# Binding the VapC toxin with two helices: a round-by-round reading

## The chains and the site

Target, a VapC family toxin from Pseudomonadaceae: MILLDTHILIWAATDDPRLTPKARQMIESALDNGQPVHFSAISLAEVAIKASLAKKSLGVEPDDLRRASLEGGLRELPFVGAHAVALRALPLHEDHKDPHDRMLVAQAQVEGLQLVTADAKLERYGSAVLYLKSR

Starting binder, a 63-residue minibinder: MKRTKAEKEKAVRKIKLELFRRLPKLFKLLDELKEQGMSDEDLEKIKEEFFDYFERKIEEARQ

Backbone model:
């Protein structure tokens, strides 16, 4: 069972070549086999915040991404207090302090999911992270 | 013969997967039309037509 990070989610929903055909096939195979594929409310918050900061926009509106994800068979993972508490125990690394990424890792650890990401720095969080190299 | 619950669930998953595969084309189309000056109201109509089509197919598969 997997949780897509924000960029993987957006790349899968758009025609972004940074998502490799192999990574796209992995996601589609999970959906086709009825295996849960999650996206996080934290990713929607990241998209919304960056859209408000125009130059940092991720190129999609958060409500469009949410509807498309749900209708496409993905499952929404809410952010709850257990995830917030787990964030306190997550190591803080000098070269990676993105709060959205850290919240996603905490969610994956609490829920027993694998966070699918193209960010190799997240691999240091162990078995809760599935690193997929981007193009 | 009436399909089993498991067969209906598999059919619904296939329809949702087809929707998922078409999302890149939908978002590309919406971006292009927005750049050409299409109104938010008309963009919403396009989105609703896309999702309504699949929602109807899913409902049919559940029957």
């Amino acid at each position: 069972m997997i949780l897509l990070d924000t960029h993987i989610l957006i790349w899968a929903a758009t025609d972004d070549p940074r998502l490799t055909p192999k990574a796209r096939q992995m996601i589609e195979s999970a959906l086709d086999n009825g295996q849960p594929v999650h996206f996080s409310a934290i990713s929607l918050a990241e998209v919304a915040i960056k859209a408000s900061l125009a130059k940092k926009s991720l190129g999609v509106e958060p409500d469009d991404l949410r509807r498309a994800s749900l209708e496409g068979g993905l499952r929404e993972l809410p952010f709850v207090g257990a995830h917030a508490v787990a964030l306190r125990a997550l190591p803080l690394h000098e070269d990676h302090k993105d709060p959205h990424d850290r919240m996603l890792v905490a969610q994956a650890q609490v829920e027993g999911l694998q966070l699918v990401t193209a960010d190799a720095k997240l691999e240091r969080y162990g078995s809760a992270v599935l690193y997929l190299k981007s193009r | 013969m009436k399909r089993t619950k498991a067969e209906k669930e598999k059919a619904v998953r296939k329809i949702k997967l087809e929707l998922f595969r078409r999302l890149p084309k939908l978002f590309k189309l919406l971006d292009e039309l927005k750049e050409q000056g299409m109104s938010d109201e008309d963009l919403e109509k396009i989105k609703e037509e896309f999702f309504d089509y699949f929602e109807r197919k899913i409902e049919e598969a559940r029957q």

Everything here about structure and binding is computed; nothing has been measured in the lab.

VapC toxins are ribonucleases. The target surface in play mixes small residues (A12, A13, A68, G72), greasy ones (L31, L74) and acids (E28, D32, D64, E71), with one base, R67. Helix 1 of the binder covers most of it, and helix 2 reaches D64, R67 and E71. Every substitution below is in the binder. Each round is judged against the current lead, which at first is the starting binder.

## Helix 1, from R13 to F27

What's the verdict on F20R with L23Y? Unfavourable, with much weaker predicted binding. In the lead, the binder's F20 lies against target I27, E28, L31 and L74, while L23 touches A13 and A68. The variant gives no reliable pose, so its new contacts can't be read. One likely problem is that R20 brings a charge to a largely greasy patch. The lead stays.

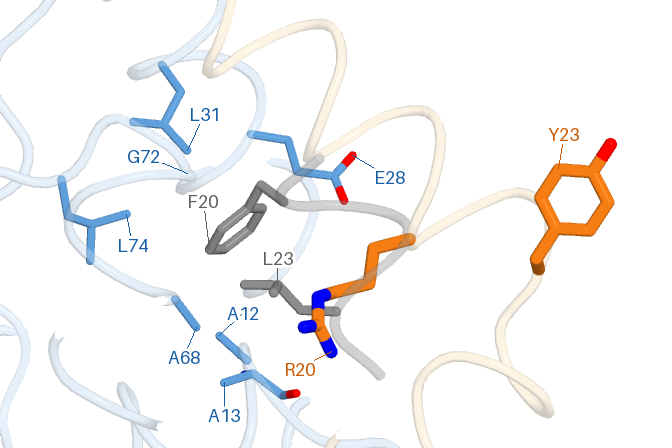
F20R and L23Y in orange over the old side chains in gray, with target residues including A13, L31, A68 and L74 in blue. The close-ups each come from a single predicted structure, whose polar contacts are dashed; some don't hold up in repeat predictions, and the text doesn't count them.

Is it true that R13Y plus P24T would leave binding to the target unaffected? No, predicted binding would drop sharply. The binder's R13 hydrogen-bonds to the backbone of target D32 and rests on N33 and G34; P24, further along helix 1, covers A13, T14 and D15. Again the pose can't be trusted. Tyrosine lacks arginine's positive charge, which may matter beside D32. The lead is unchanged.

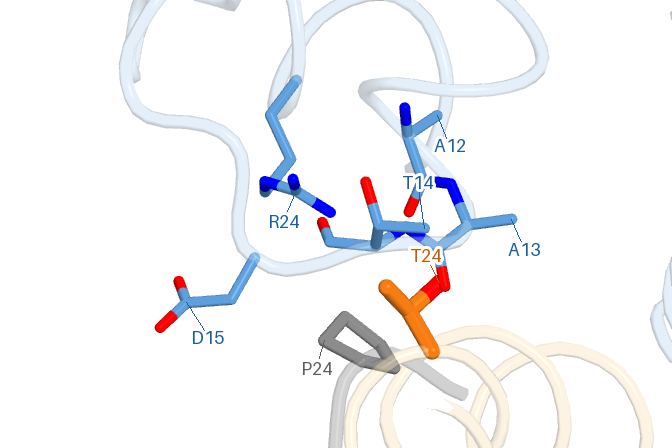
P24T, with target residues A13, T14 and D15 among those drawn.

I'd be very thankful if you could tell me whether the R13Q, R21E variant loses or gains affinity relative to the current lead. It is predicted to lose a great deal. Q13 keeps only a faint touch on target D32 and G34. R21 had a salt bridge with target E28; E21 still sits against E28, but now acid faces acid, which probably repels. The binder's F20 picks up G72, without rescuing the design. The lead stands.

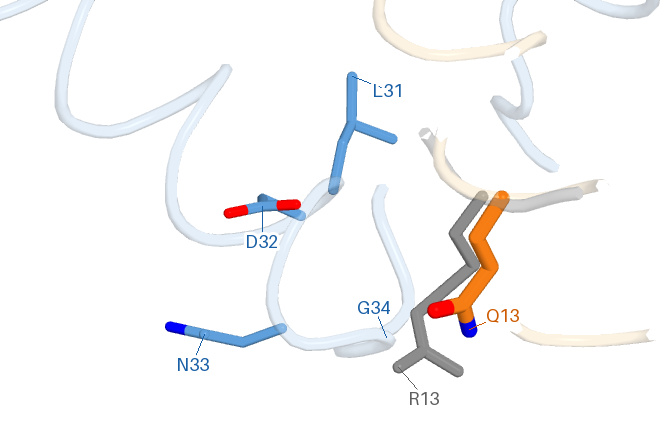
R13Q, beside target residues D32, N33 and G34.

Does the triple substitution R13L, L19K, F20D strengthen or weaken the complex with the target? It weakens it greatly, by prediction. L13 can't replace arginine's hydrogen bond to D32's backbone. L19 rests on target E71, where a lysine might look attractive on charge alone. F20D, however, swaps a large greasy ring for an acid near target E28, a plausible source of trouble. No dependable pose emerges to separate the three effects, and the lead is kept.

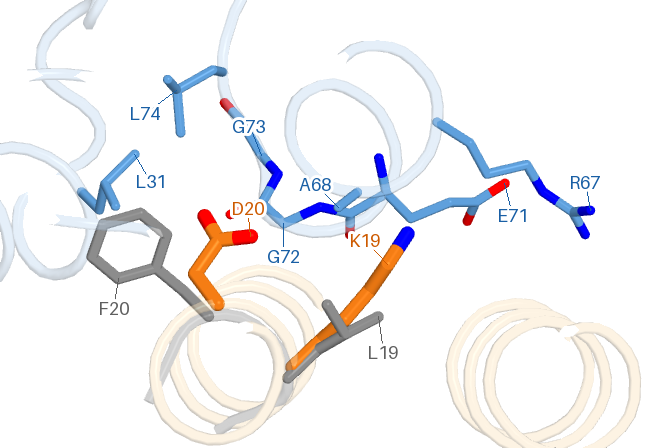
F20D and L19K, with target residues including L31, E71, G72 and L74.

What's the verdict on K16H, P24A and F27Y together? Unfavourable: binding is predicted to be far weaker. In the lead, K16 lies on target G73, P24 covers A13, T14 and D15, and F27 fills in against A13, D64 and A68. These are modest changes on paper: a smaller residue at 24, an added hydroxyl at 27. Without a trustworthy pose, the contacts don't say which one hurts. The lead remains.

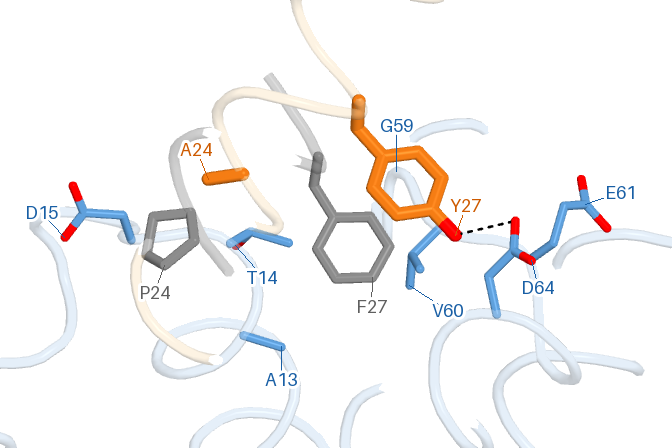
P24A and F27Y, with target residues A13, T14, D15 and D64 among those shown.

Is it true that K16R, R21K and L23S would leave binding unaffected? No, predicted binding would rise. R16 now hydrogen-bonds to the backbone of target E71, forms a salt bridge with it and covers G72 and G73, where K16 reached only G73. K21 keeps the salt bridge to E28 that R21 had. S23 hardly meets A13 and A68. Meanwhile F20 moves off I27, E28 and L31 and onto A13, A68 and S69. The new contacts at 16 are a plausible help, but the three changes arrive together, so none can claim the credit. This variant becomes the current lead.

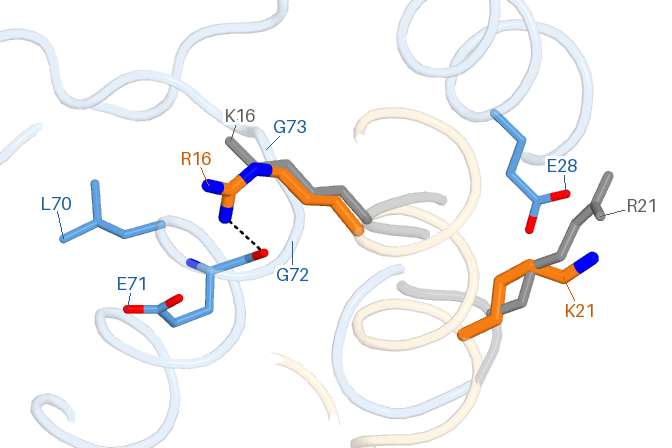
K16R and R21K, with target residues E28, E71, G72 and G73 among those drawn.

## Both helices, around A68 and E71

I'd be very thankful if you could tell me whether the F20L, F51V variant loses or gains affinity relative to the current lead. It loses heavily, according to the prediction. F20 now spans target A12, A13, A68, S69, G72 and L74, and F51 on helix 2 covers R67, A68 and E71. Both replacements stay greasy but are smaller and lack the aromatic ring, so they probably cover less surface. The pose is too uncertain to confirm that. The lead holds.

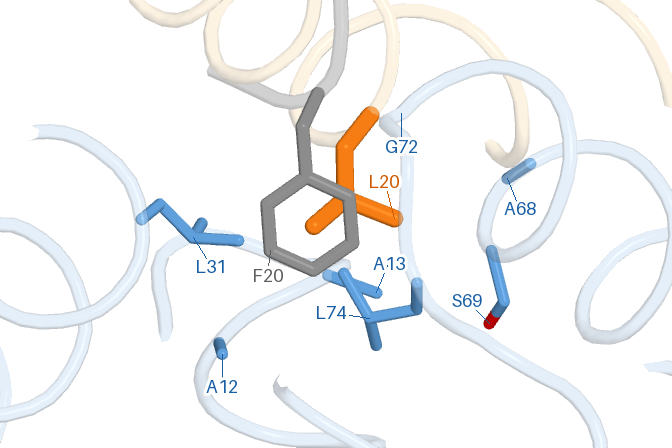
F20L, with target residues including A13, A68, G72 and L74.

Does combining R16K, K21Y and K47E strengthen or weaken the complex with the target? It weakens it severely in the model. R16K undoes an earlier change, K21Y gives up the charge that pairs with target E28, and K47, on helix 2, loses its salt bridge with D64. An acid at 47 would face D64 with like charge, a likely penalty. No credible pose shows the new contacts, and the lead is retained.

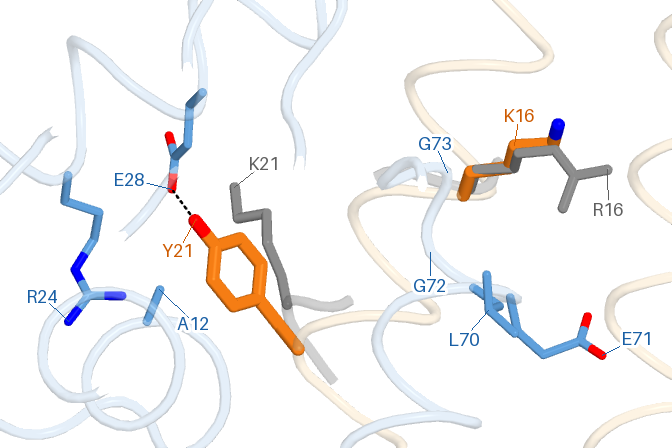
R16K and K21Y, with target residues E28, E71, G72 and G73 among those shown.

What's the verdict on K21R with P24Q? Unfavourable, with weaker predicted binding, though not the collapse seen in other rounds. R21 holds the same salt bridge to target E28, and Q24 still covers A13, T14 and D15. The visible losses are elsewhere: R16 leaves G73 and L17 leaves L31. Those are small shifts, and they don't fully explain the result. The lead stays in place.

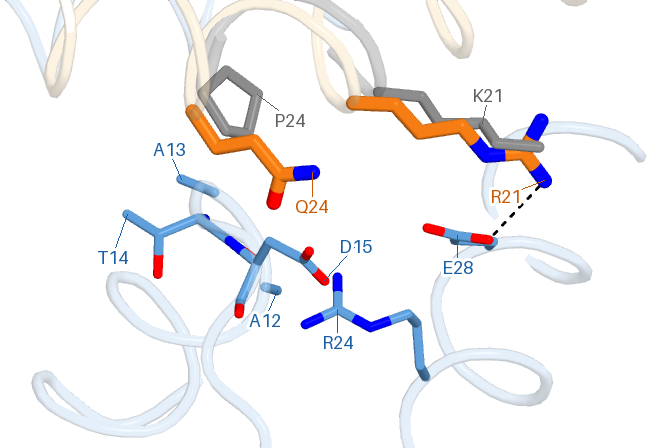
P24Q and K21R, with target residues A13, T14, D15 and E28 among those drawn.

Is it true that E44P, E48R and F51T, all on helix 2, would leave binding unaffected? No, it would drop steeply, by prediction. E44 only grazes target R67, but E48 has a salt bridge with it. R48 makes no steady contact, as might be expected when base meets base. T51 keeps E71 but loses R67 and A68. On helix 1, R16 loses its salt bridge with E71 and F20 its contact with A68. The lead carries on.

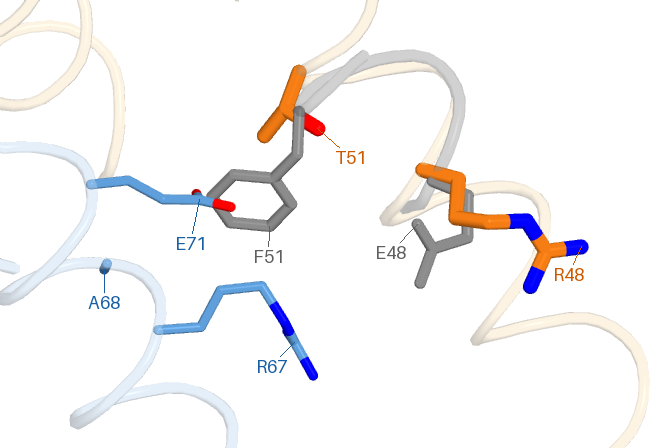
F51T and E48R, beside target residues R67, A68 and E71.

I'd be very thankful if you could tell me whether the K14A, R16D, K47Q variant loses or gains affinity relative to the current lead. A large loss is predicted. All three lysines or arginines pair with target acids: K14 with D32, R16 with E71, K47 with D64. R16D goes furthest, placing an acid where a base met E71, so repulsion is a fair suspicion. The pose is unreliable, and the lead is not replaced.

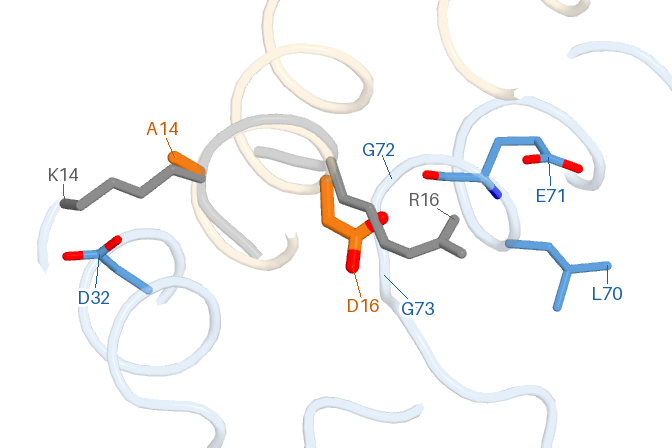
R16D and K14A, with target residues D32, E71, G72 and G73 among those shown.

## Positions 14, 16 and 19 on helix 1

Does R16H with L19Y and F27L strengthen or weaken the complex with the target? It weakens it markedly, the model predicts. H16 keeps the hydrogen bond to E71's backbone and its place on G72 and G73, but not the salt bridge. Y19 gains target A68 and G72 alongside E71. L27, smaller than phenylalanine, only brushes A13 and A68 and loses D64, which may contribute. F20 also returns to I27, E28 and L31, and K14 drops its salt bridge with D32. The lead stays.

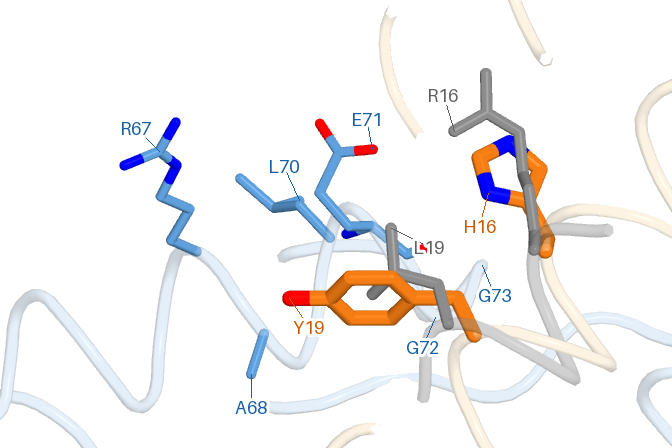
R16H and L19Y, with target residues A68, E71, G72 and G73 among those drawn.

What's the verdict on K14Q plus K57R? Neutral: predicted binding is about the same. Q14 loses the salt bridge and merely skims target D32, while position 57, on helix 2, has no lasting target contact before or after. The K14 salt bridge probably adds little here, since uncharged glutamine replaces it at no evident cost. With no gain, the lead isn't changed.

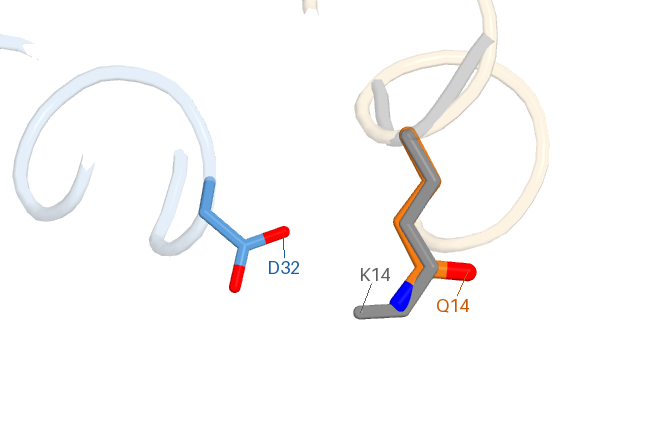
K14Q, beside target residue D32.

Is it true that L19A and L29R would leave binding unaffected? No, predicted binding would rise. A19 makes only slight contact with target E71, and position 29 has no steady contact with either residue. The gains are on helix 2: E44 forms a salt bridge with target R67, K47 lies more fully on D64, and F54 reaches E71. R16 gives up G73. The smaller alanine may leave room for these contacts, but L29R comes with it, so the credit can't be divided. This variant is the new current lead.

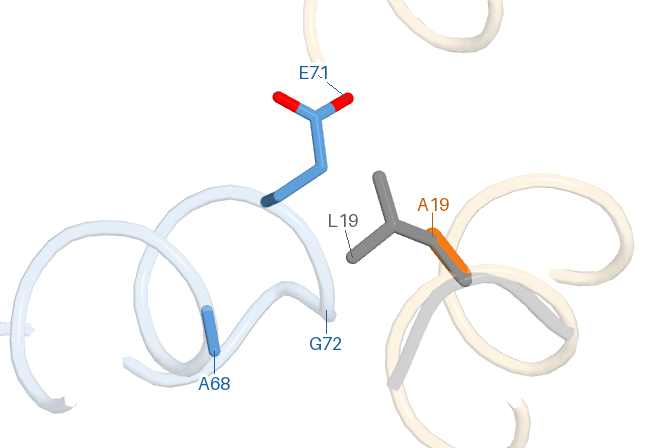
L19A, beside target residues A68, E71 and G72.

## From D32 across to D64

I'd be very thankful if you could tell me whether the R13Y, F20M, P24G variant loses or gains affinity relative to the current lead. It loses a lot, by prediction. Y13 lies on target L31 and D32 without the backbone hydrogen bond. M20 keeps only A13 and G72 of F20's wide footprint, perhaps because it has no flat ring to spread over the patch. G24 scarcely meets T14. K10 gains a salt bridge with D32, but K21 swaps E28 for D15. The lead stands.

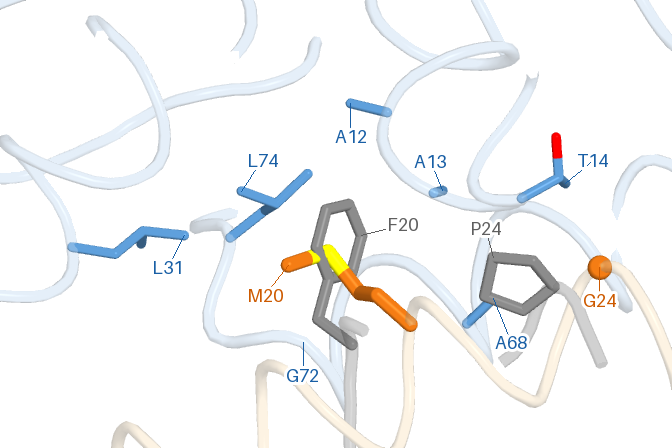
F20M and P24G, with target residues including A13, T14, G72 and L74.

Does L17E with K21S and K47L strengthen or weaken the complex with the target? It weakens it drastically, as modelled. L17 sits against target E28, L31 and D32, so E17 would bring a third acid near two others, a likely clash of charge. K21S and K47L also remove the bases that pair with E28 and D64. No pose is firm enough to show more. The lead is kept.

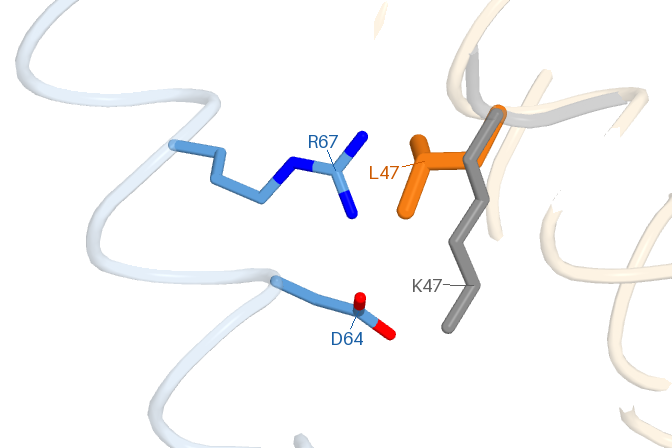
K47L, beside target residues D64 and R67.

## The finished complex

The best design overall is the L19A, L29R variant, which also carries K16R, R21K and L23S. It is predicted to bind better than the starting binder.

Final binder: MKRTKAEKEKAVRKIRLEAFKRSPKLFKRLDELKEQGMSDEDLEKIKEEFFDYFERKIEEARQ

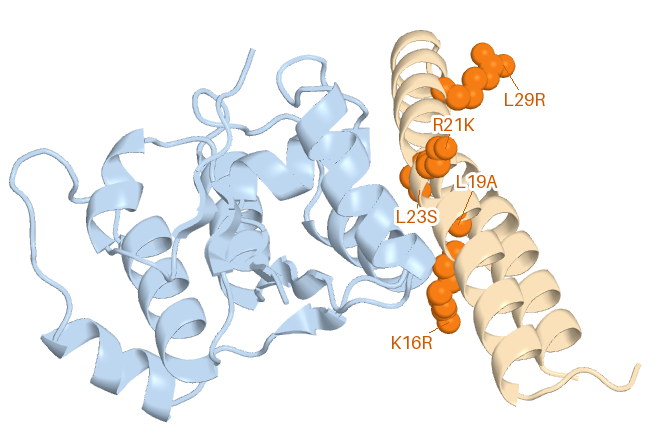
The whole final complex, target in pale blue and binder in pale orange, with side chains that differ from the start as orange spheres.

## What this target wants from a binder

The predictions favor a greasy centre framed by positive charge. Phenylalanine at 20 is the anchor over target A12, A13, A68, G72 and L74: arginine, aspartate, leucine and methionine all fare far worse there, though always alongside other changes. Phenylalanines at 27 and 51 look similarly worth keeping, as does leucine at 17.

Around that centre, bases suit the target's acids. Arginine at 13 serves D32's backbone, arginine at 16 serves E71, and lysine at 47 pairs with D64. At 21, lysine and arginine both pair with E28. Acids at 16, 17, 21 or 47 appear only in designs that fall far behind. The exception is position 14, where losing the charge seems harmless. Near target R67 the rule flips, and glutamates at 44 and 48 fit.

Proline at 24 is best left alone, since every tested replacement sits in a losing design, even where the contacts survive. Position 19 seems to accept a small residue, and 23 a serine, but neither has been tested alone.